# Worked Questions on a Three-Helix Minibinder and an SRPBCC Domain Protein

The binder covers a mostly nonpolar patch on strands of the target, an SRPBCC domain-containing protein from Arthrobacter, along with part of a neighboring helix and some acidic residues around them.

Target sequence: MAAVDRIQAEVFLSCSVAHAWTVFVHEKGQWWPEMDFWPVAGSLLTEHWELDGVSFQATGVVEDVVEGRRLVFSWREGDWERPTTVECTFDSDGAGARICLTESGFAALSDGGALAADHRAGWVYHLQTLKQHVEETKTPHGVGERQSTEGVPGQPPP

Starting binder sequence: SKEELLALVRRLAREAVEEGVSYKKAARRLRRAYYENPGITKEIIDEFFRLLKELRKAKEAAQ

Predicted starting complex, target first:
Amino acid sequence: MAAVDRIQAEVFLSCSVAHAWTVFVHEKGQWWPEMDFWPVAGSLLTEHWELDGVSFQATGVVEDVVEGRRLVFSWREGDWERPTTVECTFDSDGAGARICLTESGFAALSDGGALAADHRAGWVYHLQTLKQHVEETKTPHGVGERQSTEGVPGQPPP
Amino acid sequence: SKEELLALVRRLAREAVEEGVSYKKAARRLRRAYYENPGITKEIIDEFFRLLKELRKAKEAAQ
């Protein structure tokens, strides 16, 4: 099996790029409450959640910020040998926005393939909760709207 | 369906014990299953851990 170093995920949002950025970096408490950072280079980054008394914690640092366009951070879970690096880009896509996320550095980890698969599943999940949040808060339409409870505190976090 | 998700998490618990992975690694596998199946409820999560603990205890008693 070839070593996996990089994973990618993306999401399309029916909103402006500026709004996508704002929700992603300033409104995390509404769609990803376990994640904490400021969009400023040098900011400490933490993610913490528990599952049946088992603690999962990642710590890191915001590496680069281009307002409204790019966020780069590094982080590692607990006892990983080295951090991975996450790059998020924000671009217009027709009348909406597209967020593209790449995490790299898994090949240097002892369990890198499994960790990469876990993180890709987590990114797909979180980007979908972001999308659902944006659609539910964007414009009241009433009929057909749904809210997910999986991001509520006390639920198994990503 | 609920029945399919219960079968999934029960299988994960059995596999984790058979393979001898740590409690934390077993919990990480459940985390991944939840990411892939957001319909997994608290009840289903509780069943995973109930079965995991039961099987781990049974394996230790058999050694």

On the target, W49, L51, V54 and F56 form the nonpolar patch; D52, E77 and D118 supply negative charge; A121, G122 and Y125 line the helix. The binder's helix 2 makes most of the contacts, and F49 and K53 on helix 3 add more. Both the poses and the verdicts here come from structure prediction; nobody has measured binding. Each mutant is compared with the reference, the best design so far, and replaces it only if predicted to be better.

1. Q: Evaluate R32Y with E36M, both on binder helix 2: better binder, worse binder, or equivalent?

A: Worse binder, by prediction, so the reference stays. R32 packs on the target's A117 and D118 and forms a salt bridge with D118. Y32 packs on A117 and A121 instead, while M36 gains packing on A121, which E36 hardly reaches. The binder's R31 picks up a salt bridge with D118, so the contacts alone don't explain the loss.

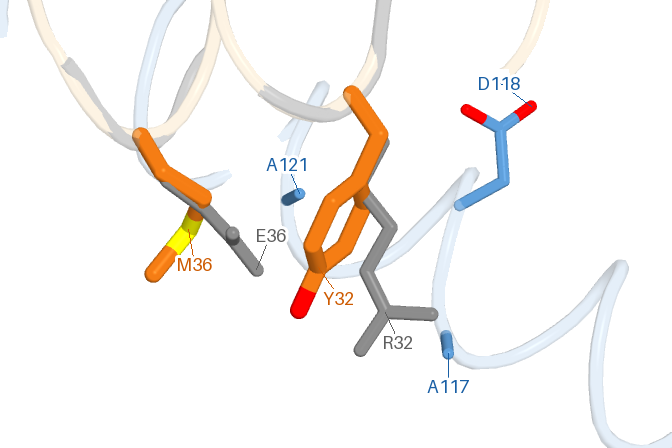
R32Y and E36M near target A117, D118 and A121, with old side chains gray, new ones orange and target residues blue. Dashes in these pictures mark polar contacts in a single prediction; only those that persist from model to model count as bonds in the text.

2. Q: How does the mutant with Y35W (helix 2) and I45H (helix 3) compare with the reference in its affinity for the target?

A: It is predicted to fall short, and the reference is kept. Y35 packs on the target's A121, G122 and Y125. W35 keeps all three and adds W49 and D118, while position 45 stays at the edge, near L51. More contact comes with a poorer prediction; perhaps the larger ring fits less comfortably, but the contacts don't show it.

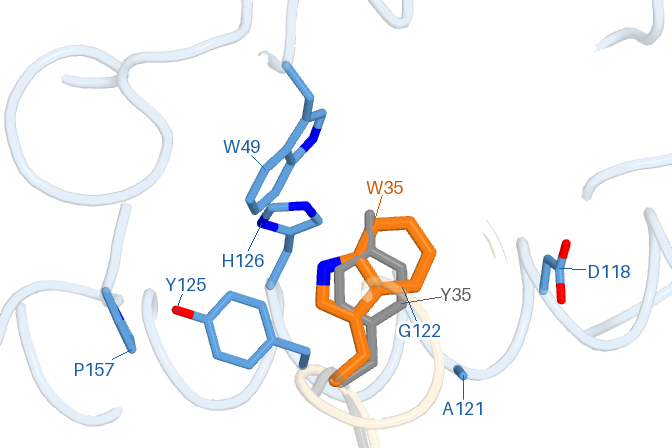
Y35W near target W49, D118, A121, G122, Y125, H126 and P157.

3. Q: What do R31W and Y34H, both on helix 2, do to affinity for the target?

A: They lower it, according to the model, and neither is carried forward. R31 packs on the target's W49 and F56 and pairs with E77. W31 gives up F56 and the salt bridge, turning to L51 and the prolines P156 to P158. H34 still packs on Y125 but loses Y34's hydrogen bond to it. Losing the charge pair with E77 may contribute, though the two mutations aren't separated.

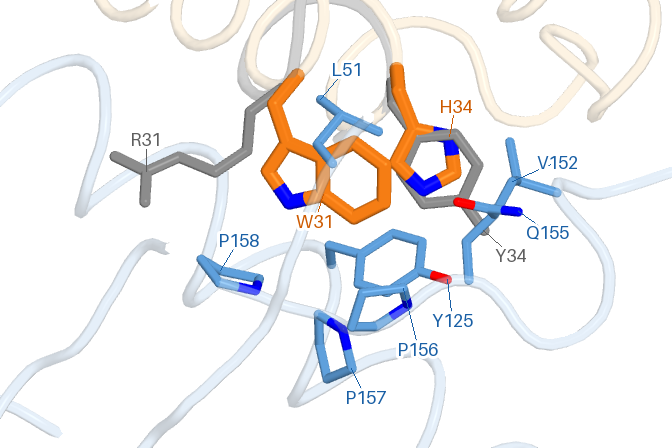
R31W and Y34H near target L51, Y125, V152, Q155 and P156 to P158.

4. Q: Is the combination of A27W, R31M and Y35N on helix 2 with F49Y on helix 3 an upgrade over the reference for binding?

A: No, it's a steep predicted downgrade, and the reference is unchanged. The model finds no dependable pose, so there are no new contacts to read. In the reference, A27 packs on V54 and F56, Y35 on the target's helix, and F49 on L51 and D52. One plausible strain is polar N35 replacing an aromatic ring, but four simultaneous mutations hide the culprit.

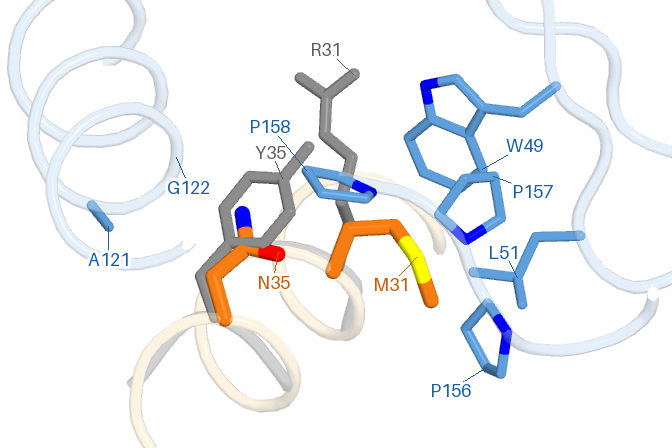
Y35N and R31M laid onto the earlier design's pose, near target W49, L51, A121, G122 and P156 to P158.

5. Q: Evaluate R31M (helix 2) with I45W (helix 3): better binder, worse binder, or equivalent?

A: Equivalent, as predicted, so the reference stands. M31 keeps packing on the target's W49 but loses F56 and the salt bridge with E77. W45 now packs on L51, which I45 scarcely meets, while the binder's A27 loses V54. The added nonpolar contact may offset the lost charge pair.

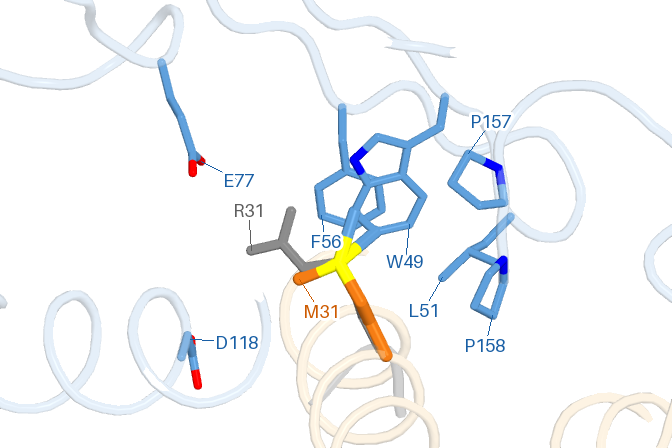
R31M near target W49, L51, F56, E77, D118, P157 and P158.

6. Q: How does the mutant with K24R and Y35F, both on helix 2, compare with the reference in its affinity for the target?

A: It is predicted to outperform the reference and takes its place, carrying both mutations forward. R24 repeats K24's contacts: packing on V54 and F56, and a hydrogen bond to the backbone of S55. F35 keeps A121, G122 and Y125 and adds W49. Dropping the hydroxyl may suit this largely nonpolar pocket, though the pair is tested together.

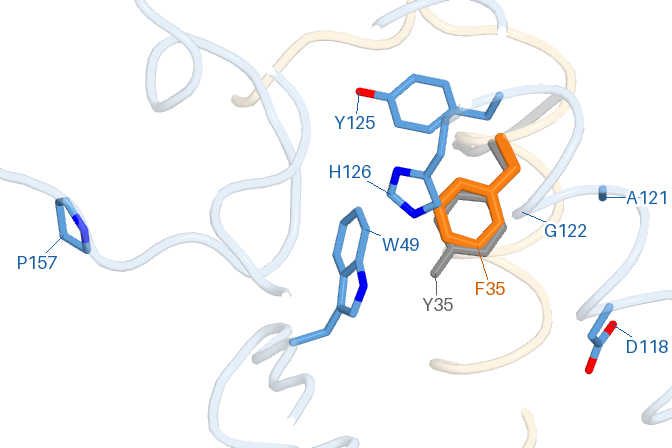
Y35F near target W49, D118, A121, G122, Y125, H126 and P157.

7. Q: What do R28H and R31Q on helix 2, with F49R and K53L on helix 3, do to affinity for the target?

A: They lower it sharply in the prediction, and the reference stays. No reliable pose emerges. In the reference, R31 pairs with the target's E77 and K53 with D52; Q31 and L53 carry no charge to do the same. F49R also puts a charge where a ring packs on L51. Any of these could hurt, and the set can't be untangled.

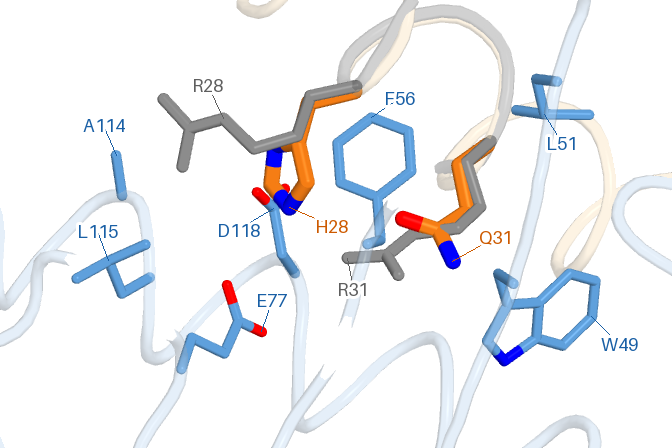
R31Q and R28H laid onto the earlier design's pose, near target W49, L51, F56, E77, A114, L115 and D118.

8. Q: Is Y23P with F35Y, both on helix 2, an upgrade over the reference for binding?

A: No, the model calls it a large downgrade, and the reference is retained. The predicted pose is no longer trustworthy. Y23 hydrogen-bonds to the target's D52 and packs on V54. Proline has no side chain group for that bond and tends to disrupt helices, a likely problem here, although F35Y is also present.

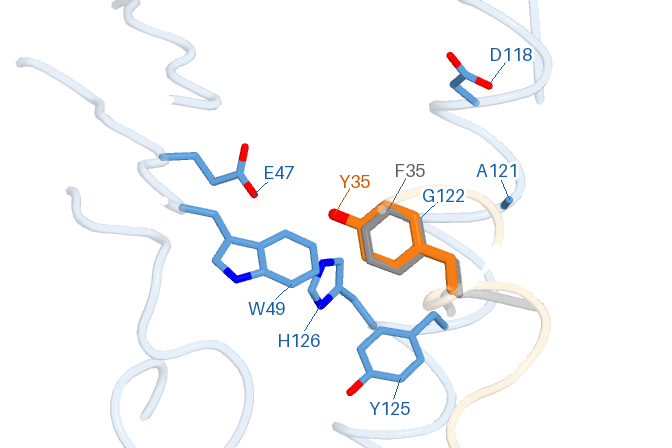
F35Y near target E47, W49, D118, A121, G122, Y125 and H126.

9. Q: Evaluate Y23K (helix 2) with T41S (a loop): better binder, worse binder, or equivalent?

A: Equivalent, in the model's estimate, and neither mutation is kept. K23 packs on the target's V54 and D52, forms a salt bridge with D52 and hydrogen-bonds to its backbone. Meanwhile the binder's K53 loses its own salt bridge with D52. One positive charge seems to stand in for the other. Position 41 has no steady target contact either way.

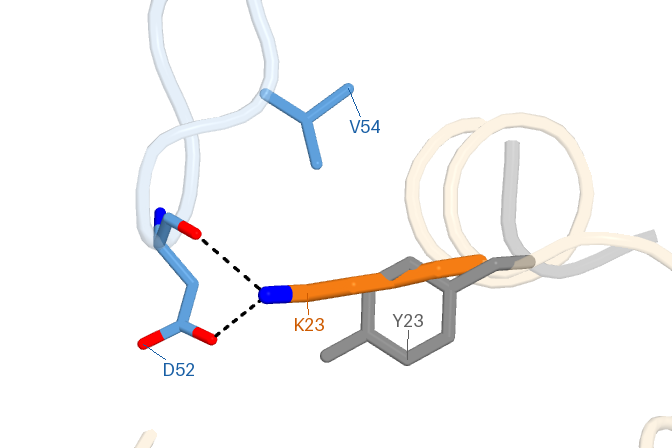
Y23K near target D52 and V54.

10. Q: How does the mutant with Y23R and A27E, both on helix 2, compare with the reference in its affinity for the target?

A: It is predicted to fall far short, so the reference holds. The pose can't be relied on. A27 packs on the target's V54 and F56, and a charged glutamate is poorly suited to that nonpolar pair. That is the likelier trouble, since a positive charge at 23 is tolerated as lysine, but arginine isn't tested alone.

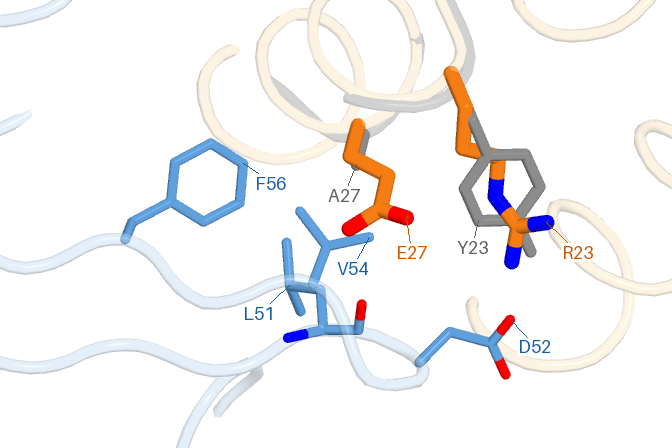
A27E and Y23R laid onto the earlier design's pose, near target L51, D52, V54 and F56.

11. Q: What do E19D (helix 1), A27V and Y34H (helix 2) and T41S (loop) do to affinity for the target?

A: They raise it, by prediction, and all four enter the new reference. V27 keeps V54 and F56 and adds W49 and L51, so its larger nonpolar side chain probably helps. H34 barely reaches Y125, where Y34 packs and hydrogen-bonds, and R31 loses L51, F56 and its salt bridge with E77. Positions 19 and 41 make no steady contact with the target.

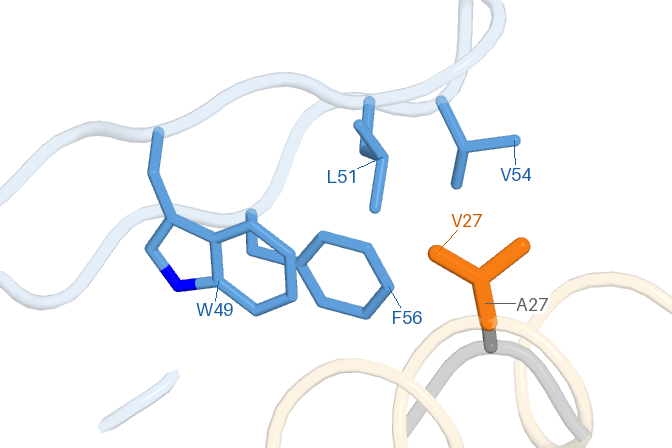
A27V near target W49, L51, V54 and F56.

12. Q: Is F35Y (helix 2) with K53Y (helix 3) an upgrade over the reference for binding?

A: No, it's predicted to be a major downgrade, and the reference remains. Y35 packs on the same A121, G122 and Y125 as F35. Y53, however, makes no steady target contact, whereas K53 forms a salt bridge with D52. Losing that charge pair is a reasonable suspect, with the added hydroxyl at 35 a second.

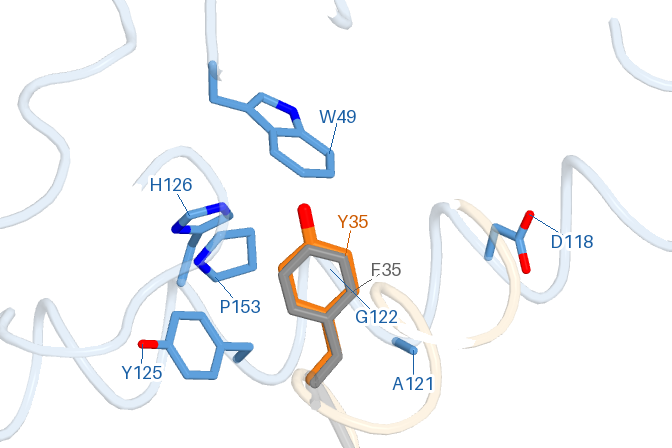
F35Y near target W49, D118, A121, G122, Y125, H126 and P153.

13. Q: Evaluate L30I with R32V, both on helix 2: better binder, worse binder, or equivalent?

A: Better binder, the model predicts, and both mutations join the reference. I30 touches the target's L51 only lightly, as L30 does. V32 still packs on D118 but gives up A117 and the salt bridge, while the binder's H34 now packs on Y125. The contacts listed don't account for the gain, and a charge at 32 is evidently not essential in the model.

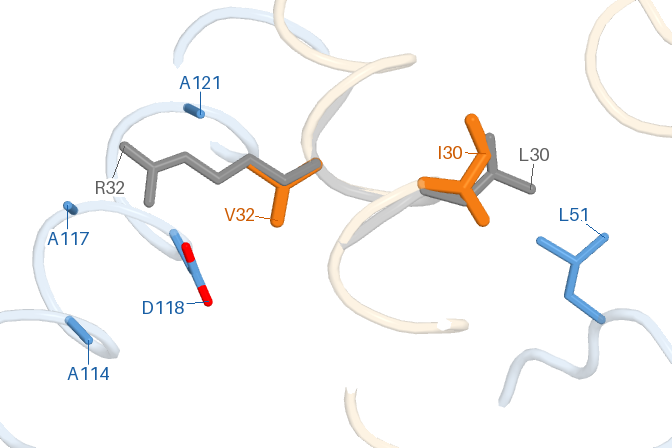
R32V and L30I near target L51, A114, A117, D118 and A121.

14. Q: How does the mutant with R28Y (helix 2) and I45L (helix 3) compare with the reference in its affinity for the target?

A: It is predicted to be much weaker, and the reference stays. R28 packs on the target's F56 and forms a salt bridge with E77. Y28 keeps F56, adds D118 and has only a hydrogen bond to E77. V27 also loses W49, and H34 loses Y125. Swapping a full charge pair for a neutral contact may be costly.

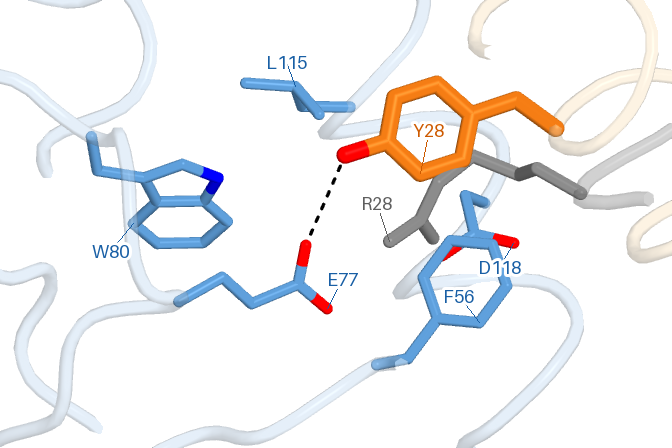
R28Y near target F56, E77, W80, L115 and D118.

15. Q: What do S1G (the N-terminal loop) and V27A (helix 2) do to affinity for the target?

A: They lower it greatly in the prediction, and V27 is kept. A27 holds V54 and F56 but loses the target's W49 and L51. Residue 1 has no steady contact in either form, so the smaller side chain at 27 is the likelier cause. New contacts from the binder's R28 to D118 and R31 to L51 don't make up the difference.

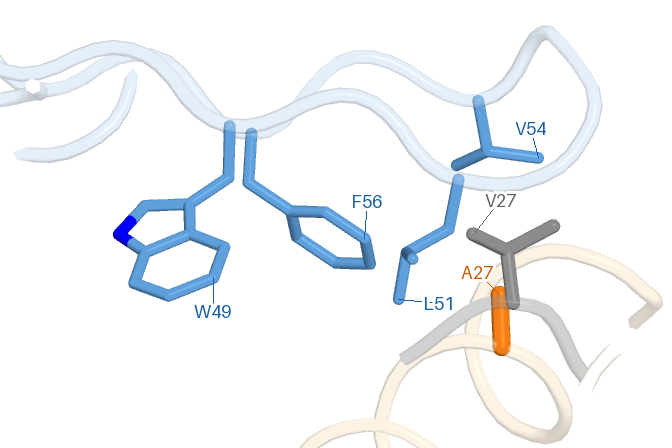
V27A near target W49, L51, V54 and F56.

16. Q: Is I30V (helix 2) with F49L (helix 3) an upgrade over the reference for binding?

A: No, it's a pronounced downgrade in the model, and the reference stands. L49 packs on the target's L51 and D52 just as F49 does, and position 30 still only grazes L51. The contact list therefore doesn't explain the drop; the lost aromatic ring at 49 is one possibility.

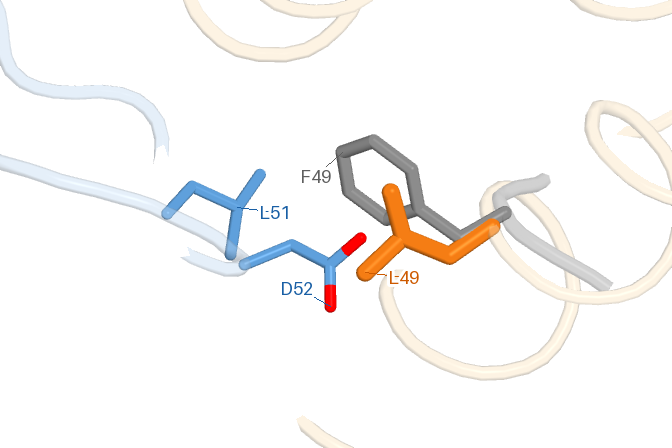
F49L near target L51 and D52.

17. Q: Evaluate I30T, F35V and E36L on helix 2 with F49Y on helix 3: better binder, worse binder, or equivalent?

A: Much worse binder, by prediction, with the reference unchanged. The model settles on no credible pose. F35 packs on the target's A121, G122 and Y125, and valine offers less bulk and no ring there. That may matter, but three other mutations share the blame.

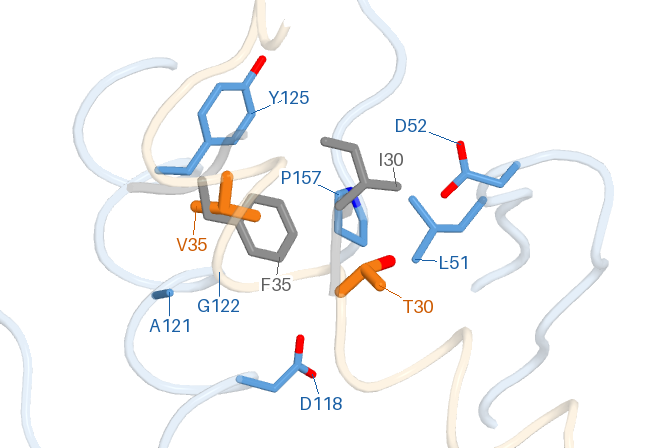
F35V and I30T near target L51, D52, D118, A121, G122, Y125 and P157.

18. Q: How does the mutant with V27Y, V32H and H34V on helix 2 and F49Y on helix 3 compare with the reference in its affinity for the target?

A: It is predicted to fall far behind, and the reference is kept. Again the pose is unreliable. V27 packs on the target's W49, L51, V54 and F56, and tyrosine may be too bulky for that space. The other three mutations also alter contact positions, so no single one can be held responsible.

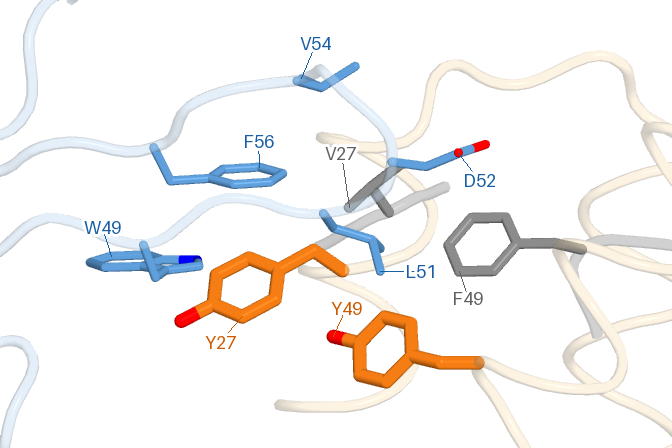
V27Y and F49Y near target W49, L51, D52, V54 and F56.

The best design overall is the reference set by L30I with R32V. It carries E19D, K24R, A27V, L30I, R32V, Y34H, Y35F and T41S, and is predicted to bind far better than the start.

Final binder sequence: SKEELLALVRRLAREAVEDGVSYRKAVRRIRVAHFENPGISKEIIDEFFRLLKELRKAKEAAQ

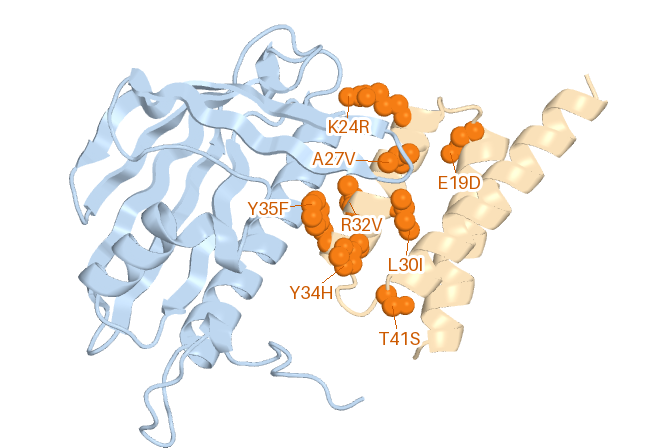
The whole final complex, with the target pale blue, the binder pale orange and the side chains changed from the start shown as orange spheres.

What does this target want from a binder? The predictions favor a helix whose nonpolar side chains meet the patch and whose positive charges meet the acids around it. Position 27 carries much of the interface: valine reaches W49, L51, V54 and F56, and the mutants with alanine, glutamate, tryptophan or tyrosine there fare worse. Position 35 favors phenylalanine against A121, G122 and Y125; tyrosine, tryptophan, valine and asparagine all appear in weaker company. At 49, phenylalanine against L51 and D52 is the safest choice, as every mutant that replaces it does far worse, always alongside other changes.

Positive charge appears useful at 28, facing E77, and near D52, from K53 or from a lysine at 23. Position 24 keeps its contacts as lysine or arginine. Charge matters less at 32, where valine sits in the best design, and position 31 is less clear: methionine is tolerated in one pairing, while tryptophan appears in a poorer one. The predictions advise against proline at 23 and a negative charge at 27. Since most mutations are tested in groups, these are leanings to check one at a time.